A protein surface that mixes hydrocarbon with charge poses a double problem: a partner must cover the nonpolar side chains without stranding the polar groups among them. The site considered here, on a PpiC domain-containing protein from Nitrospinota, is of this kind. It is largely helical, with leucine, valine and methionine lying among glutamates, lysines and hydroxyl groups.

Target sequence: MAGATHQIQIRHILVEKKEVADLLIETITSIPTETGRVQMLMKLAAKYSICPESKEDGGNLGWLEVGWNKNDPRQPRGGFKSLDNTELNDFILDGVEKMTLMKGKVFGPFESYEGFHVGIICQEVKLDRIL

The binder is a helical miniprotein of 74 residues, with this starting sequence: SEEREEIIKALVKFAKRLIKKVRKILDDDELDEILDEFEDYLEDFDFDDEEEMSLFIEFFFKYMSKIFSRLISH

The predicted pose of the binder on its target:
Amino acid sequence: MAGATHQIQIRHILVEKKEVADLLIETITSIPTETGRVQMLMKLAAKYSICPESKEDGGNLGWLEVGWNKNDPRQPRGGFKSLDNTELNDFILDGVEKMTLMKGKVFGPFESYEGFHVGIICQEVKLDRIL
Amino acid sequence: SEEREEIIKALVKFAKRLIKKVRKILDDDELDEILDEFEDYLEDFDFDDEEEMSLFIEFFFKYMSKIFSRLISH
Repeated sequence: MAGATHQIQIRHILVEKKEVADLLIETITSIPTETGRVQMLMKLAAKYSICPESKEDGGNLGWLEVGWNKNDPRQPRGGFKSLDNTELNDFILDGVEKMTLMKGKVFGPFESYEGFHVGIICQEVKLDRIL
Repeated sequence: SEEREEIIKALVKFAKRLIKKVRKILDDDELDEILDEFEDYLEDFDFDDEEEMSLFIEFFFKYMSKIFSRLISH
């Protein structure tokens, strides 16, 4: 029976230099509250990100679905949410599976074909079906 | 508020560490002047002054913007 939902909302800052990404991570990590870290990332993204898709919306990349398996023929068709940058998408999903990424904790720097990503899981929806 | 003061104290401490790290990354006279000014601001900061507390985030962003602009352009 389908009914479980696990989705995460991703925000990121994209920069060309690893040194800049490292400093952004240290800045965000220094903030002791989850809300403060998300808000700081949003402000830094608006000022410094080179990602045209998300810069003007606080780094928002939208929602992606955790646990989707493209090789499972029973997966829902047509409605799967993922990031356009498949390198970043795969990195994030692997990190959630291994519990190295979690809501409110800044992650990175992650290098993709676009540059260096500094990201955060800013929202998480996890609904289990009650039987 | 006690929580806001705790956050700002943490950012001040972090900013002092950041200044040291940035000096090692890029040897640039204009950046060093920005860092010296930021360091002076942090050392003169009065946590008991509510007006300074209310303006901290604005000034923090001002200096961070100057620093990152130099780092990004190099």

At the outset, helix 1 of the binder lies against the target from Leu23 to Ile31, while helix 3 reaches target residues from Val20 to Tyr48. Each mutant is compared with the parent sequence, meaning the best design up to that point. All structures and effects described here are predictions from a model, and none has been checked by experiment.

## Mutant 1: I25M

The substitution I25M, in helix 1, leaves predicted binding essentially unchanged. The binder's Ile25 has no steady contact with the target, whereas the longer methionine reaches target Glu19 and Leu23. Ordering a flexible side chain may cost about as much as this packing returns, and the parent sequence keeps isoleucine.

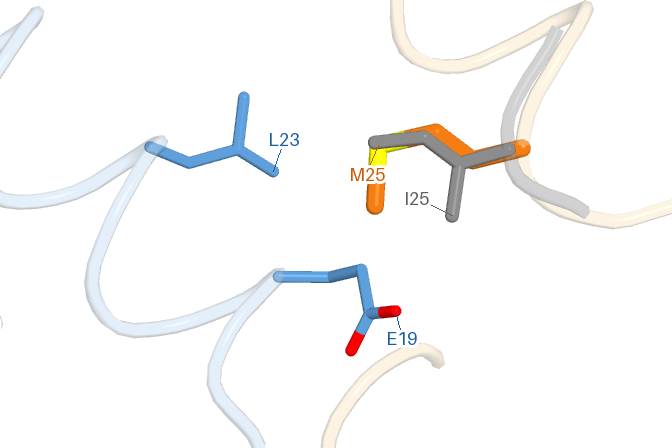
I25M beside target Glu19 and Leu23, with the old side chain in gray, the new one in orange and target residues in blue. The close-ups each come from a single predicted structure, whose polar contacts are dashed; the discussion ignores those that don't recur across predictions.

## Mutant 2: E3L

With E3L, predicted affinity is much lower. The binder's Glu3, near the start of helix 1, only grazes target Thr33, yet the leucine mutant cannot be placed on the target with confidence. So slight a contact does not explain so large a loss. Glutamate stays.

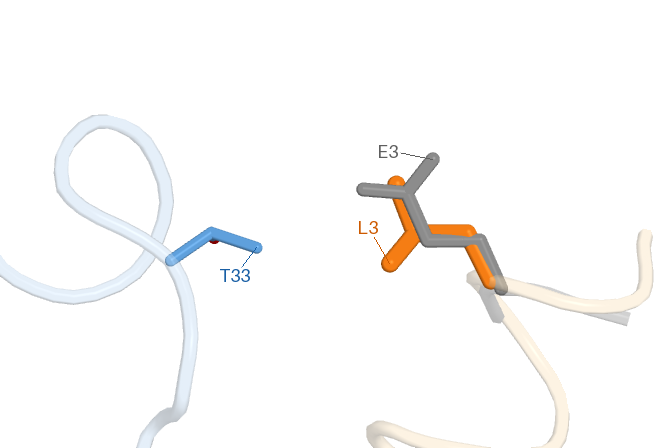
E3L and the neighboring target residue Thr33.

## Mutant 3: S65D

S65D, in helix 3, is predicted to improve binding. The binder's Ser65 uses its backbone to hydrogen-bond to target Tyr48. Aspartate hydrogen-bonds to that tyrosine too and adds a salt bridge with target Lys47, while binder Phe68 gains contact with target Val20. A carboxylate suits a spot that offers both a positive charge and a hydrogen-bond donor, which probably accounts for the gain. Asp65 enters the parent sequence.

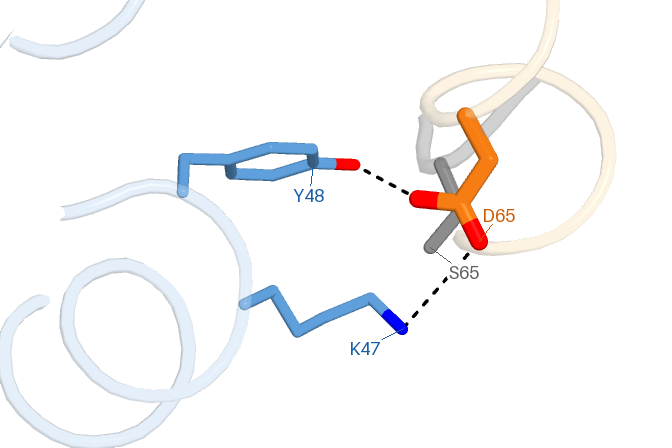
S65D with target Lys47 and Tyr48.

## Mutant 4: F61I

Predicted binding is reduced by F61I. The binder's Phe61, in helix 3, rests against target Met40, Lys43, Leu44 and Lys47. Isoleucine retains the lysines but loses the methionine and leucine, and binder Phe68 loses target Val20. The shorter, branched side chain apparently cannot reach the most hydrophobic part of this patch, and phenylalanine is retained.

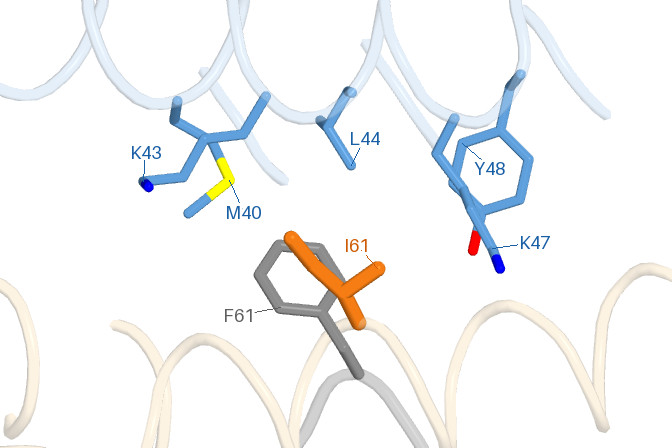
F61I among target Met40, Lys43, Leu44, Lys47 and Tyr48.

## Mutant 5: K9R

Predicted affinity is higher with K9R. Neither lysine nor arginine at this helix 1 position touches the target consistently, so the contacts offer no explanation. The charge is conserved, and an effect within the binder, such as arginine's somewhat greater helix propensity, is only a possibility. Arg9 is carried forward.

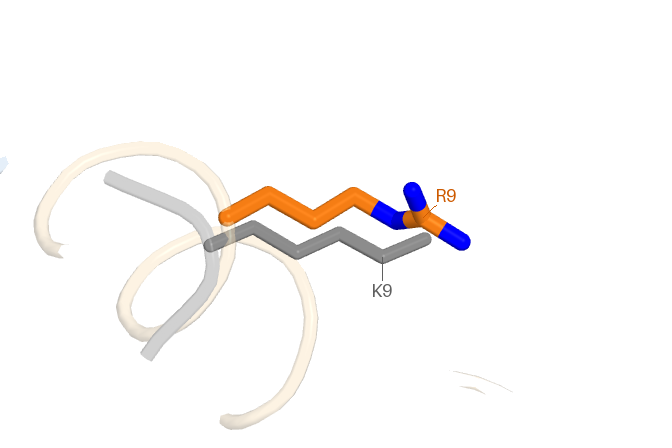
K9R, with no target residue close enough to be drawn.

## Mutant 6: L71I

L71I is predicted to impair binding. The binder's Leu71, late in helix 3, lies at the fringe of target Lys17, Val20 and Leu23. With isoleucine, the backbone hydrogen-bonds to target Lys17, and binder Lys21 gains packing against target Glu26. These gains do not account for a loss, whose cause remains unclear. The parent sequence keeps leucine.

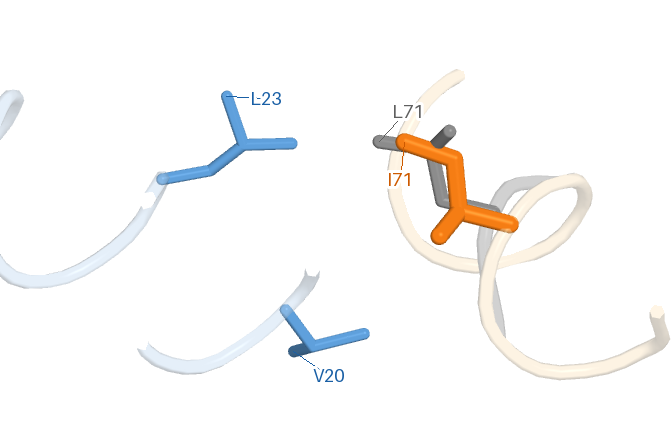
L71I near target Val20 and Leu23.

## Mutant 7: I72N

With I72N, predicted binding is improved. The binder's Ile72 packs against target Val20 and makes a backbone hydrogen bond to target Lys17; asparagine only brushes both. Elsewhere, binder Lys21 and Phe60 gain packing against target Glu26 and Thr27, respectively. A polar residue at the end of helix 3 may let the rest of the interface settle more favorably. Asn72 joins the parent sequence.

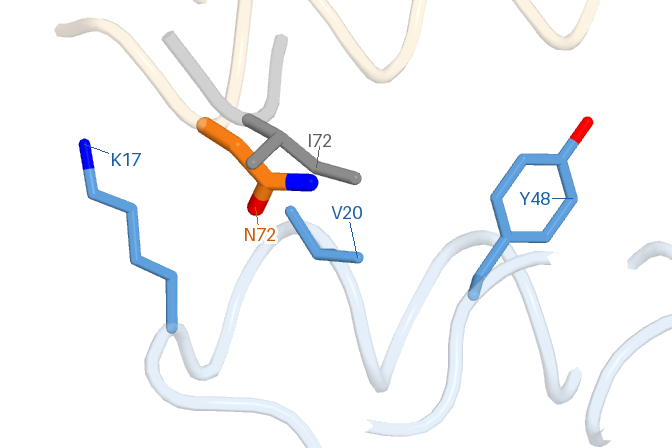
I72N with target Lys17, Val20 and Tyr48.

## Mutant 8: I25M

Made in the current parent sequence, I25M again has no appreciable effect on predicted affinity. The binder's Ile25 now lightly touches target Glu19 and Leu23, and methionine packs against both. As before, fuller contact here brings no evident benefit, and the substitution is not kept.

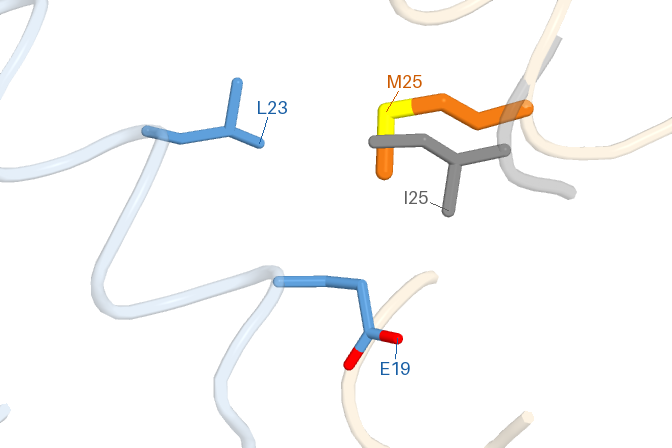
I25M alongside target Glu19 and Leu23.

## Mutant 9: K21L

K21L is predicted to impair binding severely. The binder's Lys21, in helix 1, both lies against target Glu26 and forms a salt bridge with it, whereas leucine makes no lasting target contact. Binder Arg17 takes up a salt bridge with the same glutamate, but this evidently does not compensate. The combination of reach and positive charge at position 21 seems to matter, and lysine stays.

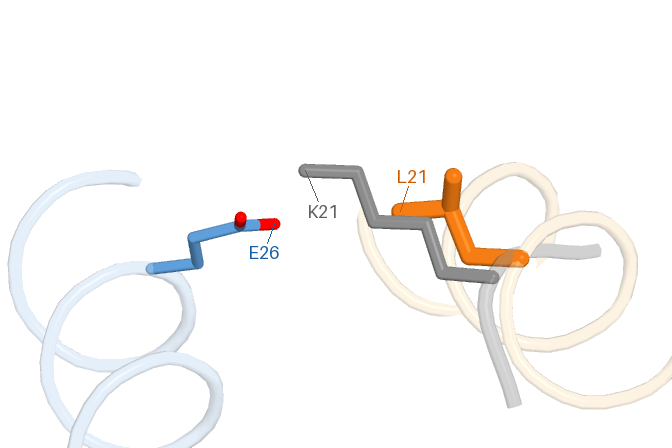
K21L opposite target Glu26.

## Mutant 10: N72L

Predicted affinity is far lower for N72L. Leucine restores packing against target Val20, which the binder's Asn72 scarcely touches. Both isoleucine and leucine make this contact, and both fare worse than asparagine, suggesting that a bulky hydrophobic group here carries a cost greater than the contact is worth. Asparagine is retained.

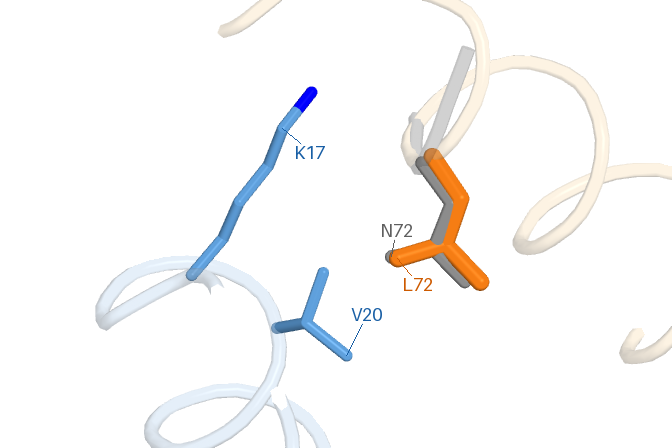
N72L near target Lys17 and Val20.

## Mutant 11: E6I and K13P

Together, the helix 1 substitutions E6I and K13P are predicted to improve binding. Binder Ile6 packs against target Pro32, as glutamate does, but offers a better chemical match to the nonpolar ring. Position 13 has no steady target contact as either lysine or proline. Binder Glu3 gains a hydrogen bond to the backbone of target Gly36, and binder Ile25 gains packing against target Leu23.

Proline usually disturbs a helix and might alter how this one lies. Neither substitution is examined alone, so the credit cannot be assigned, and both pass into the parent sequence.

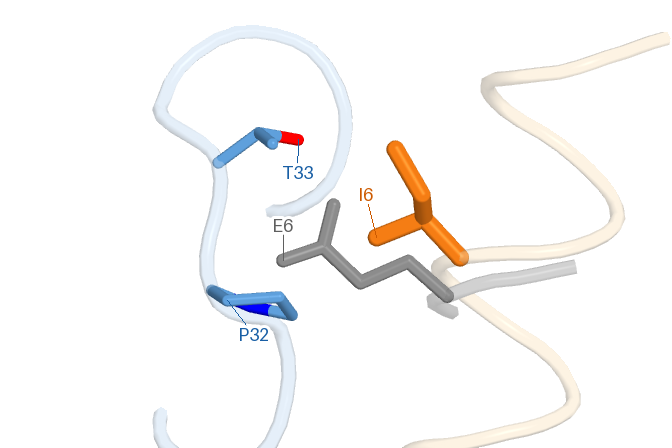
E6I with target Pro32 and Thr33.

## Mutant 12: L11Y

Predicted binding is greatly reduced by L11Y. The binder's Leu11, in helix 1, sits against target Ile31 and Met40. Tyrosine keeps both, reaches target Ser30 and hydrogen-bonds to the backbone of target Thr27, but binder Ile7 loses its contact with target Ile31. The larger, more polar side chain may disrupt a close hydrophobic fit despite its added interactions. Leucine stays.

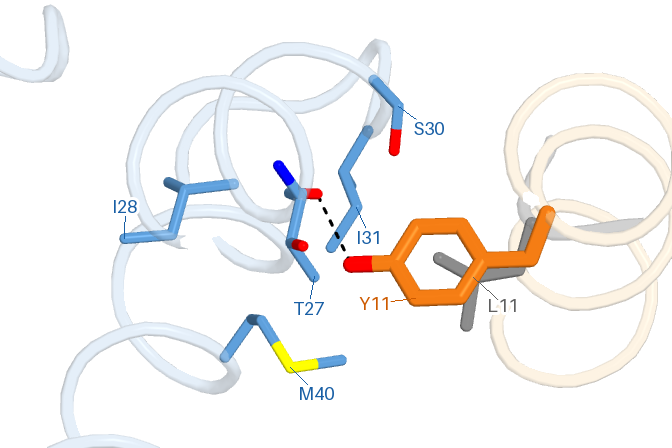
L11Y among target Thr27, Ile28, Ser30, Ile31 and Met40.

## Mutant 13: L71I

In this background, L71I leaves predicted binding about the same. Isoleucine turns a marginal contact with target Val20 into packing. Meanwhile, binder Lys21 loses target Leu23, and binder His74 loses its backbone hydrogen bond to target Lys17. The effect of this substitution appears to depend on the surrounding sequence, but it helps in neither setting and is not adopted.

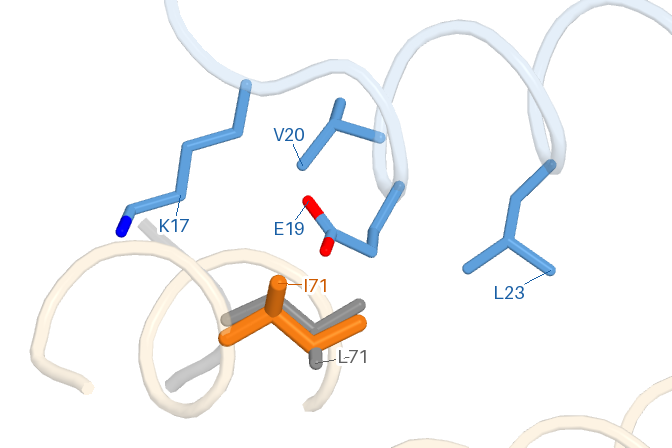
L71I with target Lys17, Glu19, Val20 and Leu23.

## Mutant 14: M64L

M64L, in helix 3, makes little difference to predicted affinity. The binder's Met64 just skims target Thr27 and Tyr48, while leucine packs against the tyrosine. Binder Leu71 gains target Val20, but binder Lys21 loses target Leu23. The changes may simply offset one another, and the parent sequence stands.

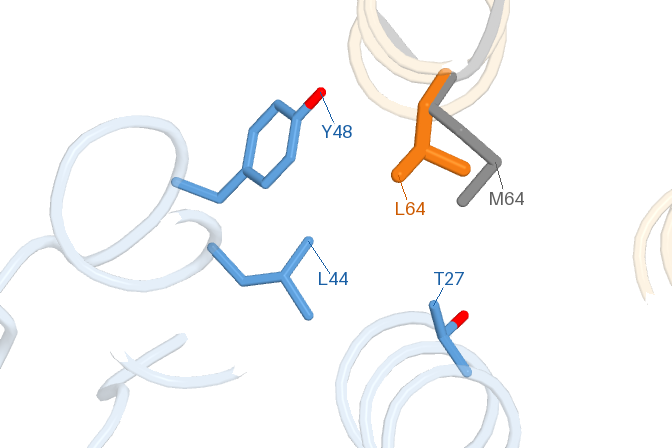
M64L near target Thr27, Leu44 and Tyr48.

## Mutant 15: F68L

Predicted binding is practically unaltered by F68L. The binder's Phe68 spans target Val20, Leu23, Leu24 and Tyr48, of which leucine keeps Leu23 and Tyr48. Target Leu23 also loses binder Lys21 and Ile25 but gains binder Met64, and binder Ile6 reaches target Thr33. The interface seems able to repack around a smaller hydrophobic residue. With no gain, Phe68 remains.

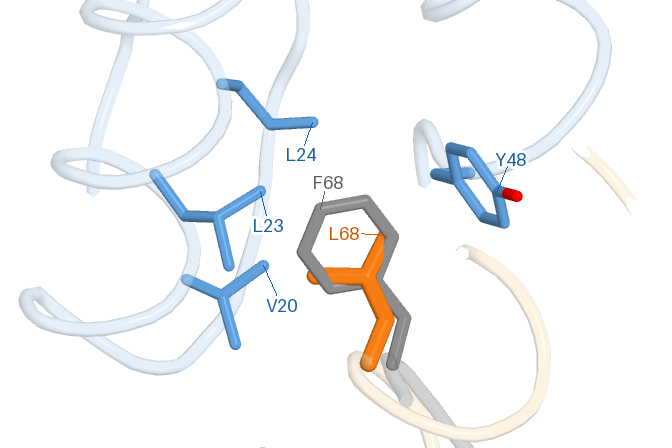
F68L against target Val20, Leu23, Leu24 and Tyr48.

## Mutant 16: F14I

F14I is predicted neither to improve nor to impair binding. The binder's Phe14, in helix 1, covers target Glu26, Thr27 and Ser30. Isoleucine gives up the glutamate, and binder Phe60 loses target Thr27. In possible compensation, binder Arg17 forms a salt bridge with target Glu26 and a hydrogen bond to target Ser30, and binder Ile6 meets target Thr33. This polar stretch does not appear to require a ring, though the parent sequence keeps it.

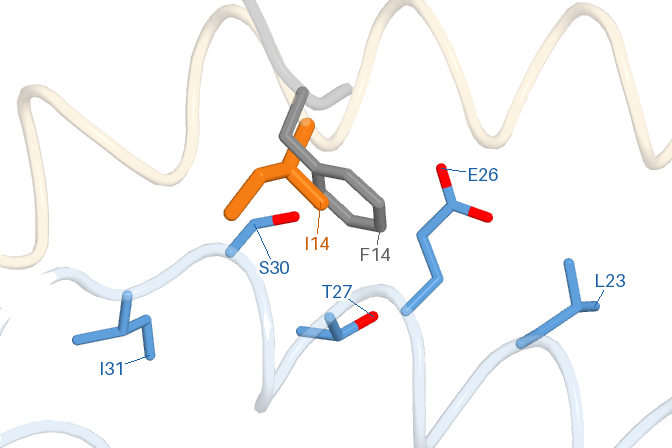
F14I with target Leu23, Glu26, Thr27, Ser30 and Ile31.

## Mutant 17: L11P

With L11P, predicted affinity is much lower. Proline loses the leucine's hold on target Ile31 and Met40, and binder Ile6 leaves target Pro32 to occupy that patch. Binder Arg9 forms a backbone-to-backbone hydrogen bond with target Ser30, while binder Glu3 loses its bonds to target Thr33 and Gly36. The start of helix 1 thus appears to slip out of register, plausibly because a second proline near binder Pro13 distorts it. The substitution is discarded.

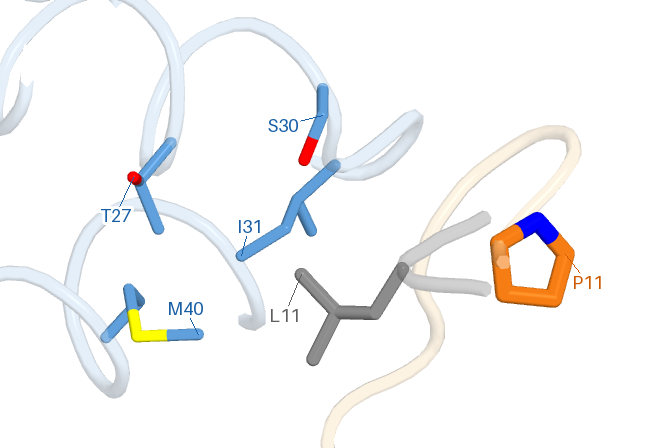
L11P beside target Thr27, Ser30, Ile31 and Met40.

## Mutant 18: E3W and F61H

The pair E3W and F61H sharply reduces predicted binding. In the parent sequence, Glu3 hydrogen-bonds to target Thr33 and the backbone of Gly36, and Phe61 covers target Met40, Lys43, Leu44 and Lys47. The mutant yields no reliable bound arrangement, so its contacts are unknown. Tryptophan removes a hydrogen-bonding carboxylate, and histidine brings a polar ring to a largely nonpolar patch. Either or both could be responsible, and neither is kept.

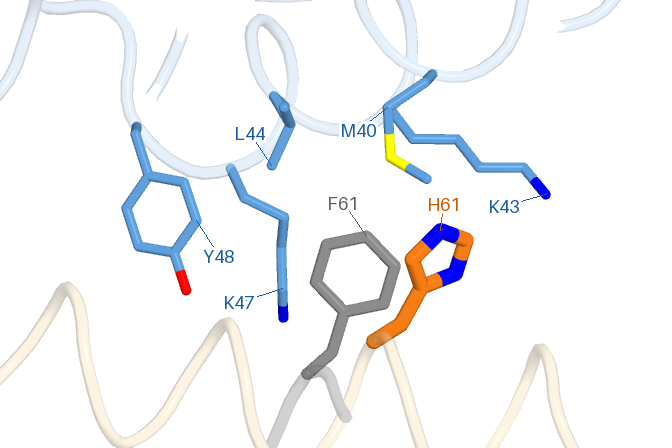
F61H with target Met40, Lys43, Leu44, Lys47 and Tyr48.

## Mutant 19: L18M

Predicted affinity holds roughly steady with L18M. The binder's Leu18, in helix 1, packs against target Leu23, which methionine hardly touches. Binder Lys21 and Ile25 also lose their packing there. The exact arrangement around this target leucine seems forgiving, and the parent sequence is left as it is.

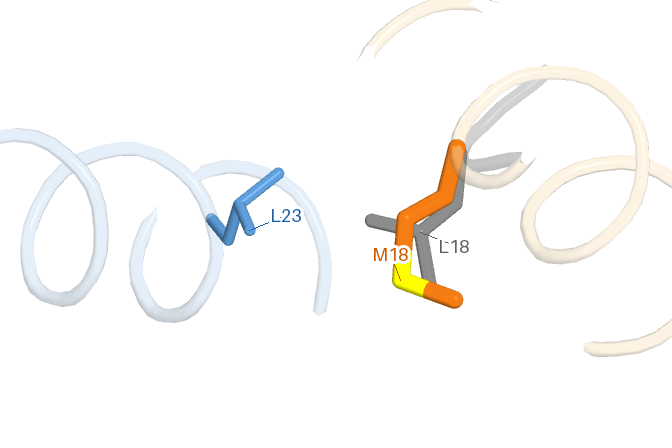
L18M next to target Leu23.

## The resulting design

The best design overall is mutant 11, which carries E6I, K9R, K13P, S65D and I72N. Its predicted affinity is far higher than that of the starting design, and its interface is modelled with confidence.

Final sequence: SEEREIIIRALVPFAKRLIKKVRKILDDDELDEILDEFEDYLEDFDFDDEEEMSLFIEFFFKYMDKIFSRLNSH

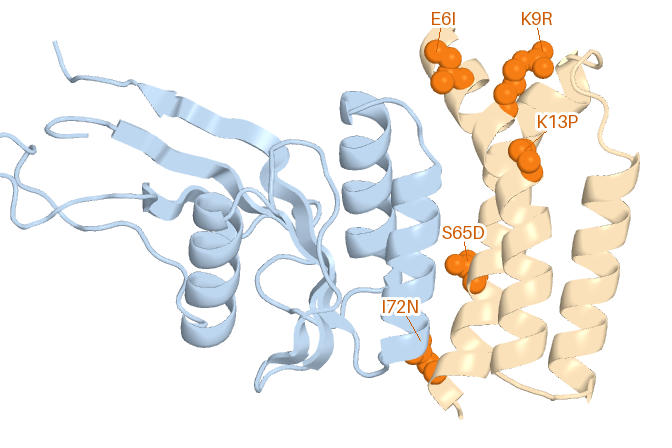
The final complex, with the target in pale blue, the binder in pale orange and side chains that differ from the start as orange spheres.

## What the target asks of a binder

The predictions favor two hydrophobic anchors on the binder: leucine at position 11, against target Ile31 and Met40, and phenylalanine at 61, reaching target Met40 and Leu44. Around these they favor matched polar groups, with binder Lys21 opposite target Glu26, binder Asp65 beside target Lys47 and Tyr48, and binder Glu3 at target Thr33 and Gly36. Position 72 does better with polar asparagine than with isoleucine or leucine. Binder Arg9 is favored for reasons the contacts do not reveal, and Ile6 and Pro13 are supported only as a pair.

Binder positions 14, 18, 25, 64 and 68 accept the alternative hydrophobic residues tried, with little change in predicted binding. The predictions argue against tyrosine or proline at 11, a shorter branched side chain at 61, and leucine in place of the charged residues at 3 and 21. They also caution against adding contact for its own sake, particularly near target Val20 at the end of the binder's helix 3.